A nanobody against an anticodon-binding domain

The surface that this nanobody covered ran from a helix bearing leucines and an arginine, across neighbouring strands, to loops with exposed backbone and charged side chains. It belonged to an anticodon-binding domain-containing protein from Pseudomonadota. All structures and binding outcomes here were computed, and none was tested by experiment.

Target sequence: MMLHRAVLGSLERFIGILIEQYAGAFPVWLTPVQAVVVTITEDANGAAQSVVEKLRQQGLRAELDARNETLSYKVREHSLQKIPYVLVVGRKEAADGTVTVRKLGTDAQQTVPVDEFVERLVDEGRLP

Starting nanobody: QVQLVETGGGLVQAGGSLRLSCAASGNISRFNEVGWYRQAPGKQRELVAAILGTSLLDYADSVQGRFTISRDNAKNAVYLQMNSLTPEDTAVYFCNALSYGGNPYGPSYEYWGQGTQVTVSS

Backbone model:
């Protein structure tokens, strides 16, 4: 019982230190979901699933959002939940083997090859 | 506090065009998303068009190819050009702006205009 309380207290202190160090912008390796792959159309579902699988095969925490909702609705939901990466896959991205990358806290969007992005996120997701 | 004010609505014949404007009282360049939604009588509000970040566009299927959303950060405004209008486009059109902030623990801000009526007669 007392050891359990001491462990919980240490976790609270550790979390406080992380918030101070990162100014509330947690690095990718600390987040519970690191990337969500969002589809524009059903035609992209297969390509999007493949991206999720590649990320998961590298040990990354990735999810798929292929719901029958607008792109805006899906992007908004995950961005409000502060997921660090939202990856958009439409018909063109599926055909080209690319993803359009949206990083939380930036307005810039970049379309890159899937394997290039996977490598970047693996590097960013490593423990320091 | 940001206020959004829509203008440019009105009555138009089918096949016609309208341009909606949304003027913001604050700096609209700080919003990560801007867009237009519409609500017809007896229906739920639906997306018409949105700009996500700098260039990613989302249009409802029913308006694709006929409507064009744009933003002008210098004029602090968002526009919706509506061409080839049909009676099914009759609705109240709302401007929307959303900021996620750069801090994952900080607040997000969402603003809606009061709406402007668009009526398309056959």
């Amino acid at each position: 019982m007392m050891l359990h309380r001491a462990v919980l207290g240490s976790l609270e202190r550790f979390i406080g230190i992380l918030i101070e160090q990162y100014a509330g912008a947690f690095p990718v390796w600390l987040t519970p979901v690191q990337a969500v792959v969002v589809t524009i159309t059903e035609d992209a579902n297969g390509a999007a699933q493949s991206v999720v699988e590649k990320l998961r095969q590298q040990g990354l925490r990735a999810e798929l959002d292929a719901r029958n909702e607008t792109l805006s609705y899906k992007v908004r939901e995950h961005s409000l939940q502060k997921i660090p990466y939202v990856l958009v896959v439409g018909r063109k991205e599926a055909a080209d083997g690319t993803v359009t990358v949206r990083k939380l806290g930036t307005d810039a969007q970049q379309t890159v090859p899937v394997d290039e992005f996977v490598e970047r996120l693996v590097d960013e997701g490593r423990l320091p | 506090q940001v206020q959004l004010v829509e203008t440019g609505g009105g009555l138009v014949q089918a096949g016609g065009s309208l341009r909606l404007s949304c003027a913001a009282s604050g700096n609209i360049s700080r919003f990560n998303e801007v867009g237009w939604y519409r609500q017809a009588p007896g229906k739920q509000r639906e997306l018409v068009a949105a700009i996500l970040g700098t260039s990613l566009l989302d249009y409802a299927d029913s308006v694709q190819g006929r409507f064009t959303i744009s933003r002008d950060n210098a004029k602090n405004a968002v526009y919706l050009q509506m061409n080839s209008l049909t009676p099914e486009d009759t609705a109240v059109y709302f401007c929307n702006a959303l900021s996620y902030g750069g801090n994952p623990y900080g607040p997000s801000y969402e603003y809606w205009g009061q709406g402007t009526q668009v009526t398309v007669s056959s």

At the start, the binder's CDR2 loop lay against the beginning of the helix and the strands, while CDR3 covered the helix's far end. Binder residues E33, N96 and E110 surrounded target R76 (numbering is sequential along each chain, not an antibody scheme). Each step made replacements in the working design, the best one so far.

Step 1 was G102Y, at a CDR3 glycine that only grazed target G105. Computed binding was essentially unchanged, and the glycine stayed. The tyrosine found no lasting partner, which suggested that its ring was tolerated but had little to do.

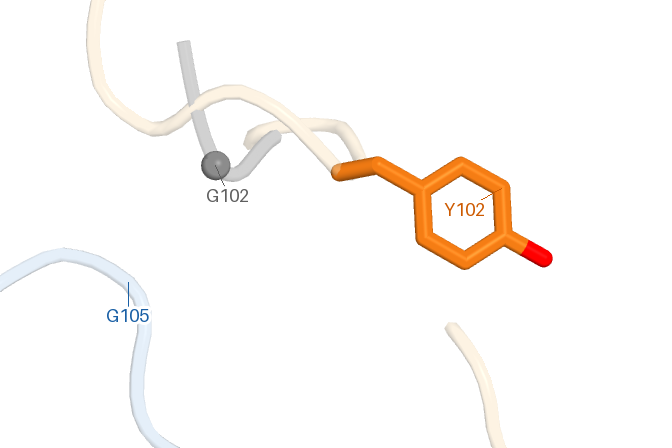
G102Y near target G105, with the old residue in gray, the new in orange and the target in blue. Only one of the repeated predictions is pictured each time, with dashes for its possible hydrogen bonds; the discussion ignores those that don't recur across predictions.

Step 2 made L56I/D58N in CDR2. L56 had rested against target L71, V88 and Q109, while D58 had hydrogen-bonded to the backbone of target L71 and S72 and to the S72 side chain. The pair came out far behind in the prediction and was dropped. No reliable binding arrangement emerged, and the effects of the two modest replacements could not be separated.

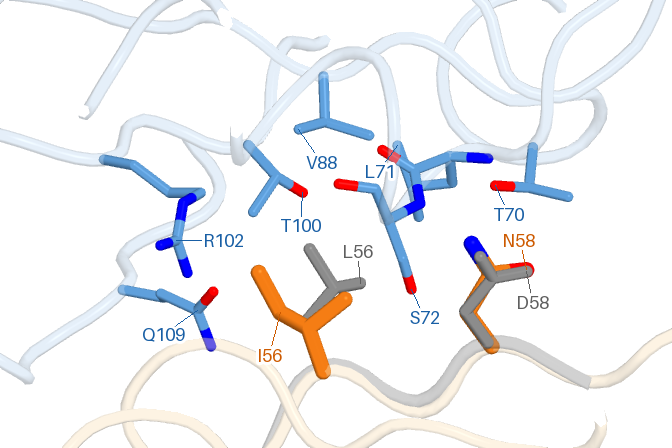
L56I/D58N laid onto the earlier design's pose, near target L71, S72, V88 and Q109.

In step 3, D58G alone removed the side chain that met target L71 and S72. Computed binding fell sharply, and the nanobody could not be placed with confidence. Backbone NH groups at the start of a helix often lack partners, and the aspartate's carboxylate probably anchored the binder by capping them.

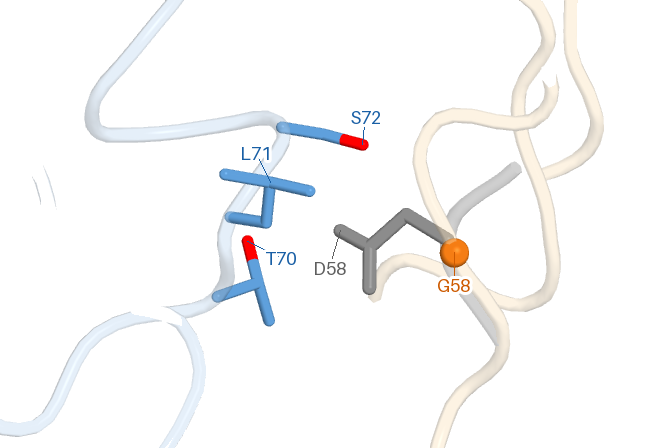
D58G overlaid on the earlier pose beside target T70, L71 and S72.

Step 4, L52F, enlarged a CDR2 leucine that touched target L71, S72 and V75 and bonded through its backbone to target R102 and Q109. It came out behind in the prediction. The ring leaned on R102 instead of L71, the backbone bond to R102 disappeared, and binder L56 left target V88. Binder N32 and L56 gained backbone hydrogen bonds, but these apparently did not offset the disturbed packing.

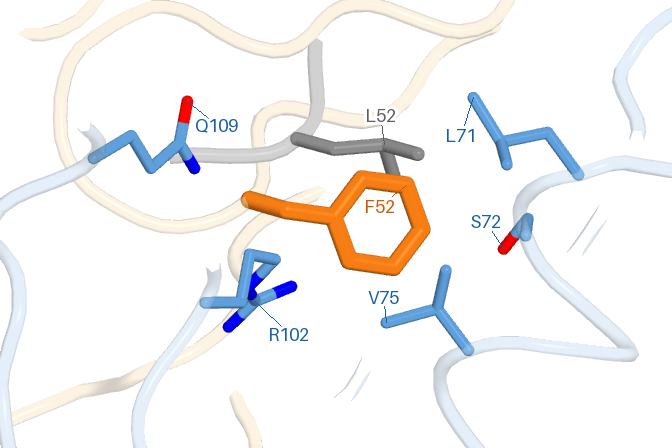
L52F among target L71, S72, V75, R102 and Q109.

Step 5 tried G101M, at another CDR3 glycine that skimmed target G105. Computed binding went down. Methionine made only faint contact with target K82 and L104, and binder Y100 lost its backbone bond to K82, although binder S55 gained a hydrogen bond to target Q109. A side chain here may have distorted the loop.

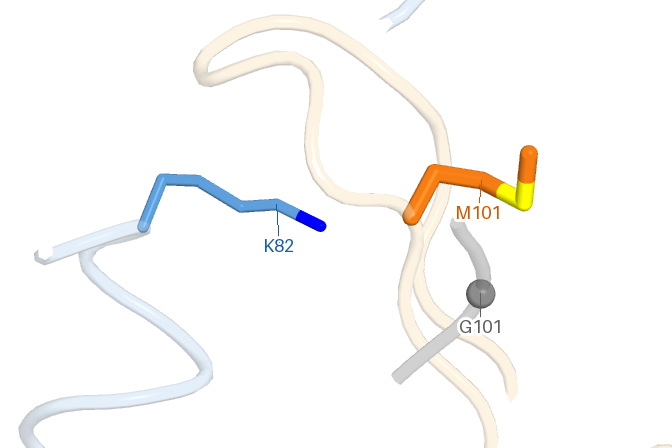
G101M beside target K82.

Step 6, D58L, put a nonpolar residue of similar size in place of the aspartate bonded to target L71 and S72. The variant finished far behind in the prediction, with no dependable placement. Leucine's side chain cannot accept hydrogen bonds, so filling the space seemed insufficient.

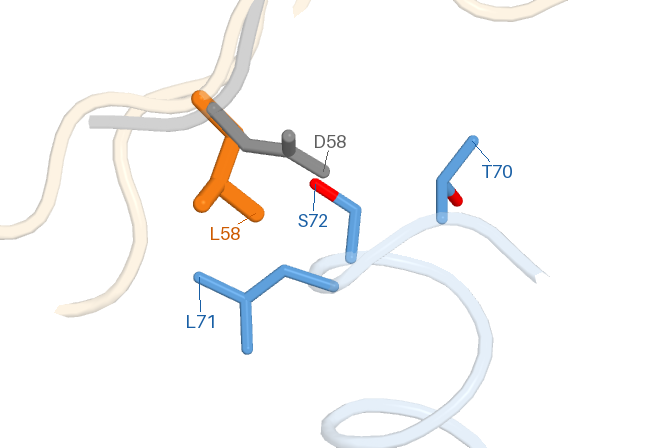
D58L superimposed on the earlier pose, with target T70, L71 and S72.

Step 7 combined L52F/G102P, changing the leucine against target L71, S72 and V75 and the glycine near target G105. Computed binding dropped steeply, and the complex was left uncertain. Since L52F alone had cost less, proline's rigid backbone probably added harm, at least in this pairing.

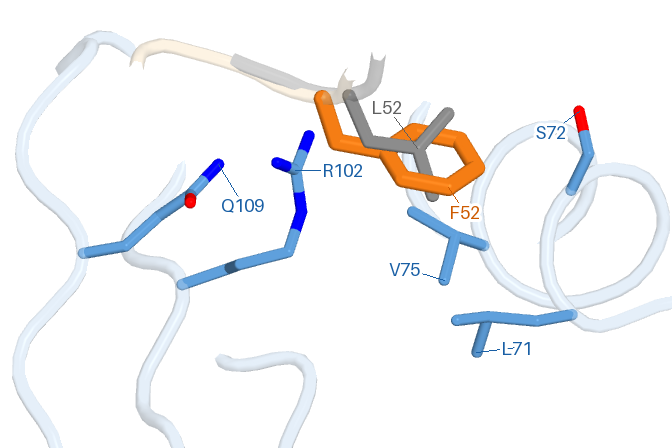
The L52F replacement with target L71, S72, V75, R102 and Q109.

Step 8 was L57I/D58V. L57 had scarcely reached target L71, whereas D58 held both L71 and S72. This pair came out far behind in the prediction and gave no trustworthy arrangement. Losing the aspartate could have been enough, though the role of L57I remained unknown.

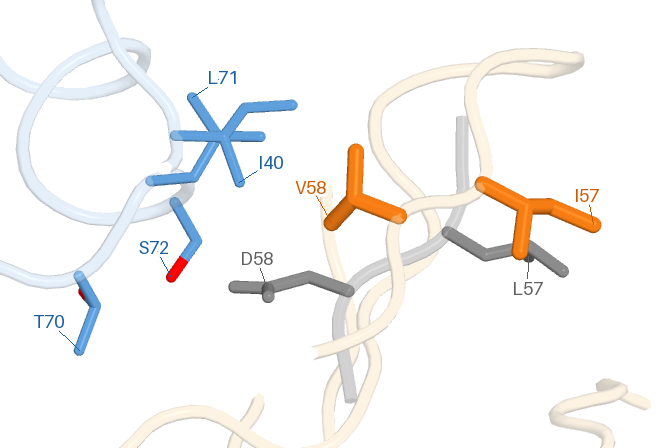
L57I/D58V near target I40, T70, L71 and S72.

In step 9, G101K added a long, positive side chain where glycine had brushed target G105. Computed binding went down heavily, with no settled placement. As with methionine, the loop may have needed glycine's small size or flexibility, and repulsion from target K82 might have made matters worse.

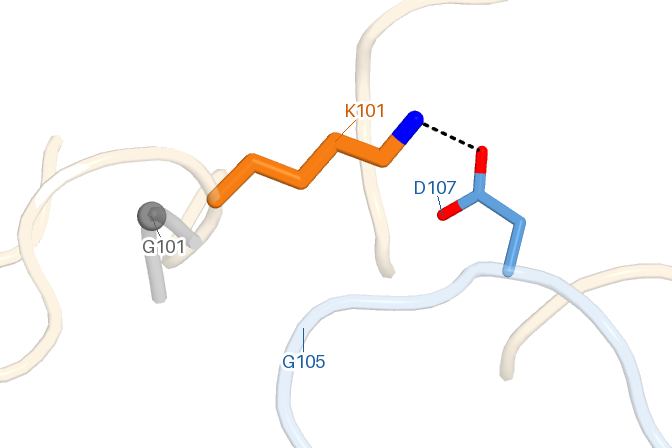
G101K with target G105 and D107.

Step 10, Y100S, shortened the CDR3 tyrosine that lay across target R76, S79 and L80 and bonded through its backbone to target K82. It landed far behind in the prediction, so the starting sequence remained the working design. No convincing complex formed, probably because serine could not cover the helix as the broad ring had.

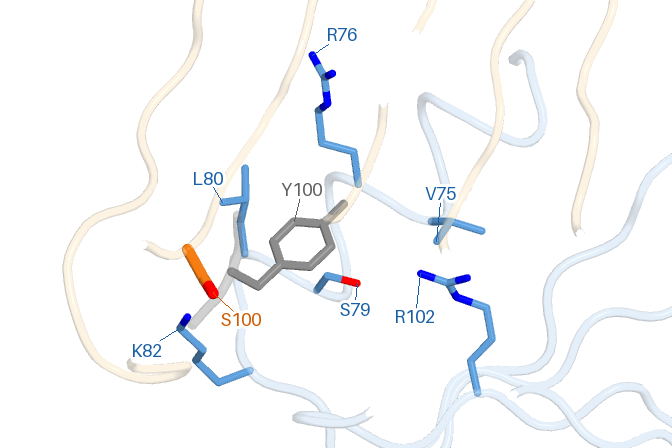
Y100S facing target R76, S79, L80 and K82.

Step 11 paired T54S/G106E. T54 in CDR2 had packed against target D107 and bonded to its backbone, and G106 in CDR3 had lightly touched target K82. The pair came out ahead in the prediction and became the working design. Serine kept the hydrogen bonds without the packing, and E106 bonded to K82 through its backbone. Elsewhere, binder Y37 and S55 gained hydrogen bonds to target R76 and Q109 respectively, while binder L56 left target L71. The added polar contacts may have helped, but neither replacement could be credited alone.

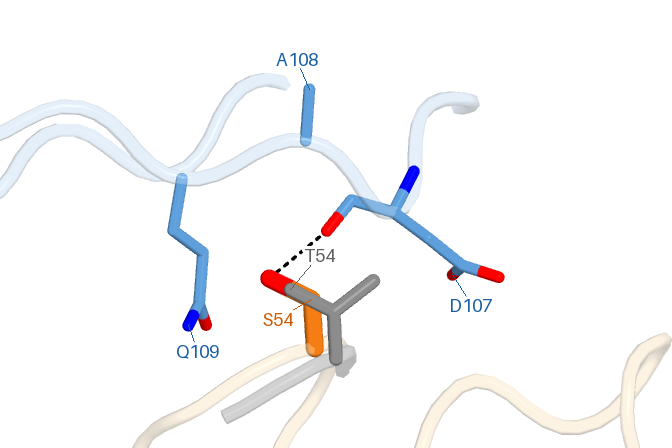
The T54S replacement beside target D107, A108 and Q109.

Step 12 made S108D, at a CDR3 serine hydrogen-bonded to target K82. Computed binding went up, and the replacement was kept. Aspartate formed a salt bridge with K82 and touched target L80, while binder N103 bonded to the backbone of target G24. The charge pairing plausibly outweighed the hydrogen bonds lost from binder Y37, L52 and S54 to target R76, R102 and D107 respectively.

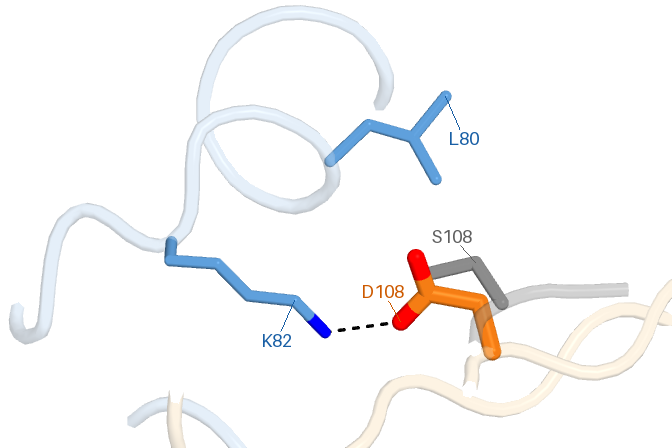
S108D with target L80 and K82.

Step 13 was L56D/D58W. L56 now sat against target V88, T100 and Q109, and D58 still held target L71 and S72. The prediction put the variant far behind, without a credible placement. A charge on a largely nonpolar patch and a bulky ring at the helix's start could each have contributed.

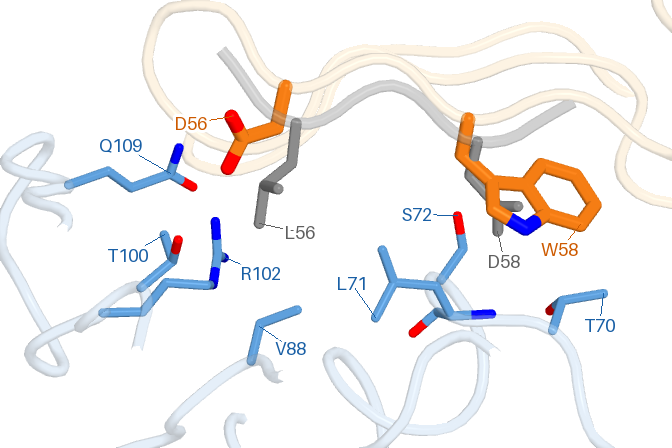
L56D/D58W laid onto the earlier pose, near target L71, S72, V88, T100 and Q109.

Step 14, L56Q, changed only the leucine against target V88, T100 and Q109. Computed binding fell a long way. Glutamine gave up all of those contacts and touched target L71 instead, suggesting that its polar amide suited the patch poorly.

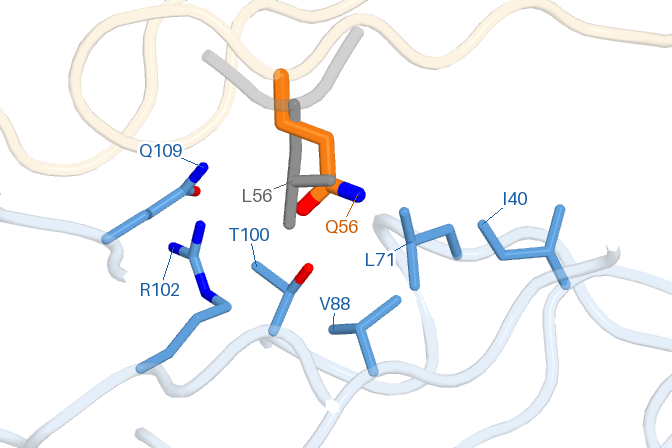
L56Q among target L71, V88, T100 and Q109.

Step 15 made N32V in CDR1, where the asparagine was by then bonded to the backbone of target T106. It came out ahead in the prediction and joined the working design. Valine nestled against target D107. Binder L52 and S54 regained their backbone bonds to target R102 and D107, and S54 added a bond to the backbone of target Q109, so the benefit may have come from seating CDR2 better.

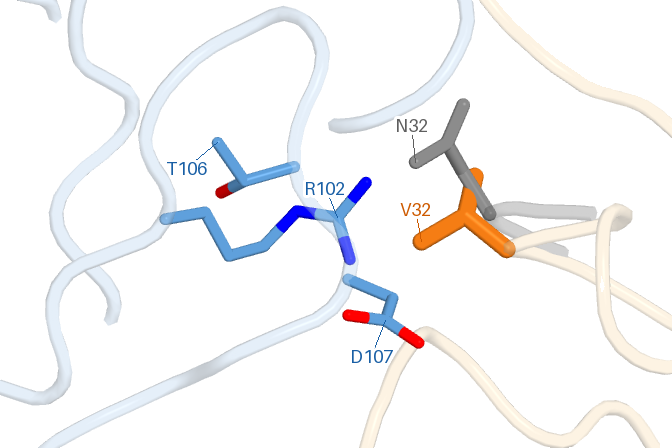
N32V near target R102, T106 and D107.

Step 16, G102D, replaced a glycine in glancing contact with target F26, L104 and G105. Computed binding went down sharply, and the replacement was discarded. There was no reliable structure to explain why. Tyrosine had been tolerated earlier, so aspartate's charge or the since-altered loop seemed a likelier cause than size alone.

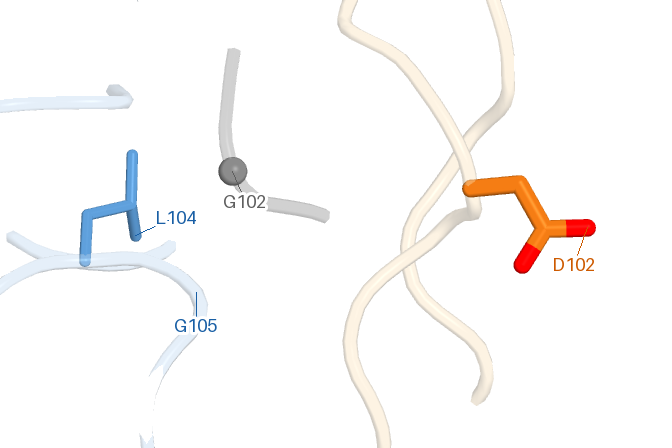
G102D overlaid on the earlier pose beside target L104 and G105.

The best design overall came from step 15 and carried N32V/T54S/G106E/S108D. It came out far ahead of the start in the prediction, with a confidently modelled interface.

Final nanobody: QVQLVETGGGLVQAGGSLRLSCAASGNISRFVEVGWYRQAPGKQRELVAAILGSSLLDYADSVQGRFTISRDNAKNAVYLQMNSLTPEDTAVYFCNALSYGGNPYEPDYEYWGQGTQVTVSS

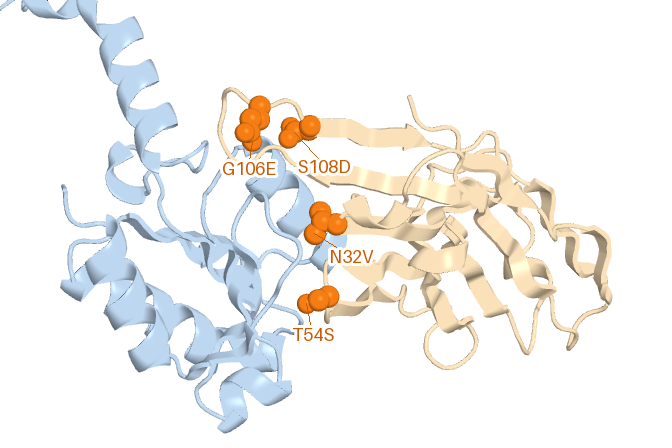
The whole final complex, with the target in pale blue, the binder in pale orange and side chains that differ from the start as orange spheres.

The predictions favored a binder with aspartate at 58 to cap the target helix, leucines at 52 and 56 to fit the helix and strands, and a broad tyrosine ring at 100. They also favored acidic partners for the target's positive residues, with D108 facing target K82. Binder E33 and E110 paired with target R76 in both the starting and final designs, though neither was varied. A compact valine suited position 32, while S54 and E106 were supported only as a pair.

The predictions argued against removing the carboxylate at binder position 58, making 56 polar, putting a bulkier ring at 52 or shrinking 100. In the middle of CDR3, they favored keeping glycine at 101 and avoiding aspartate, and possibly proline, at 102.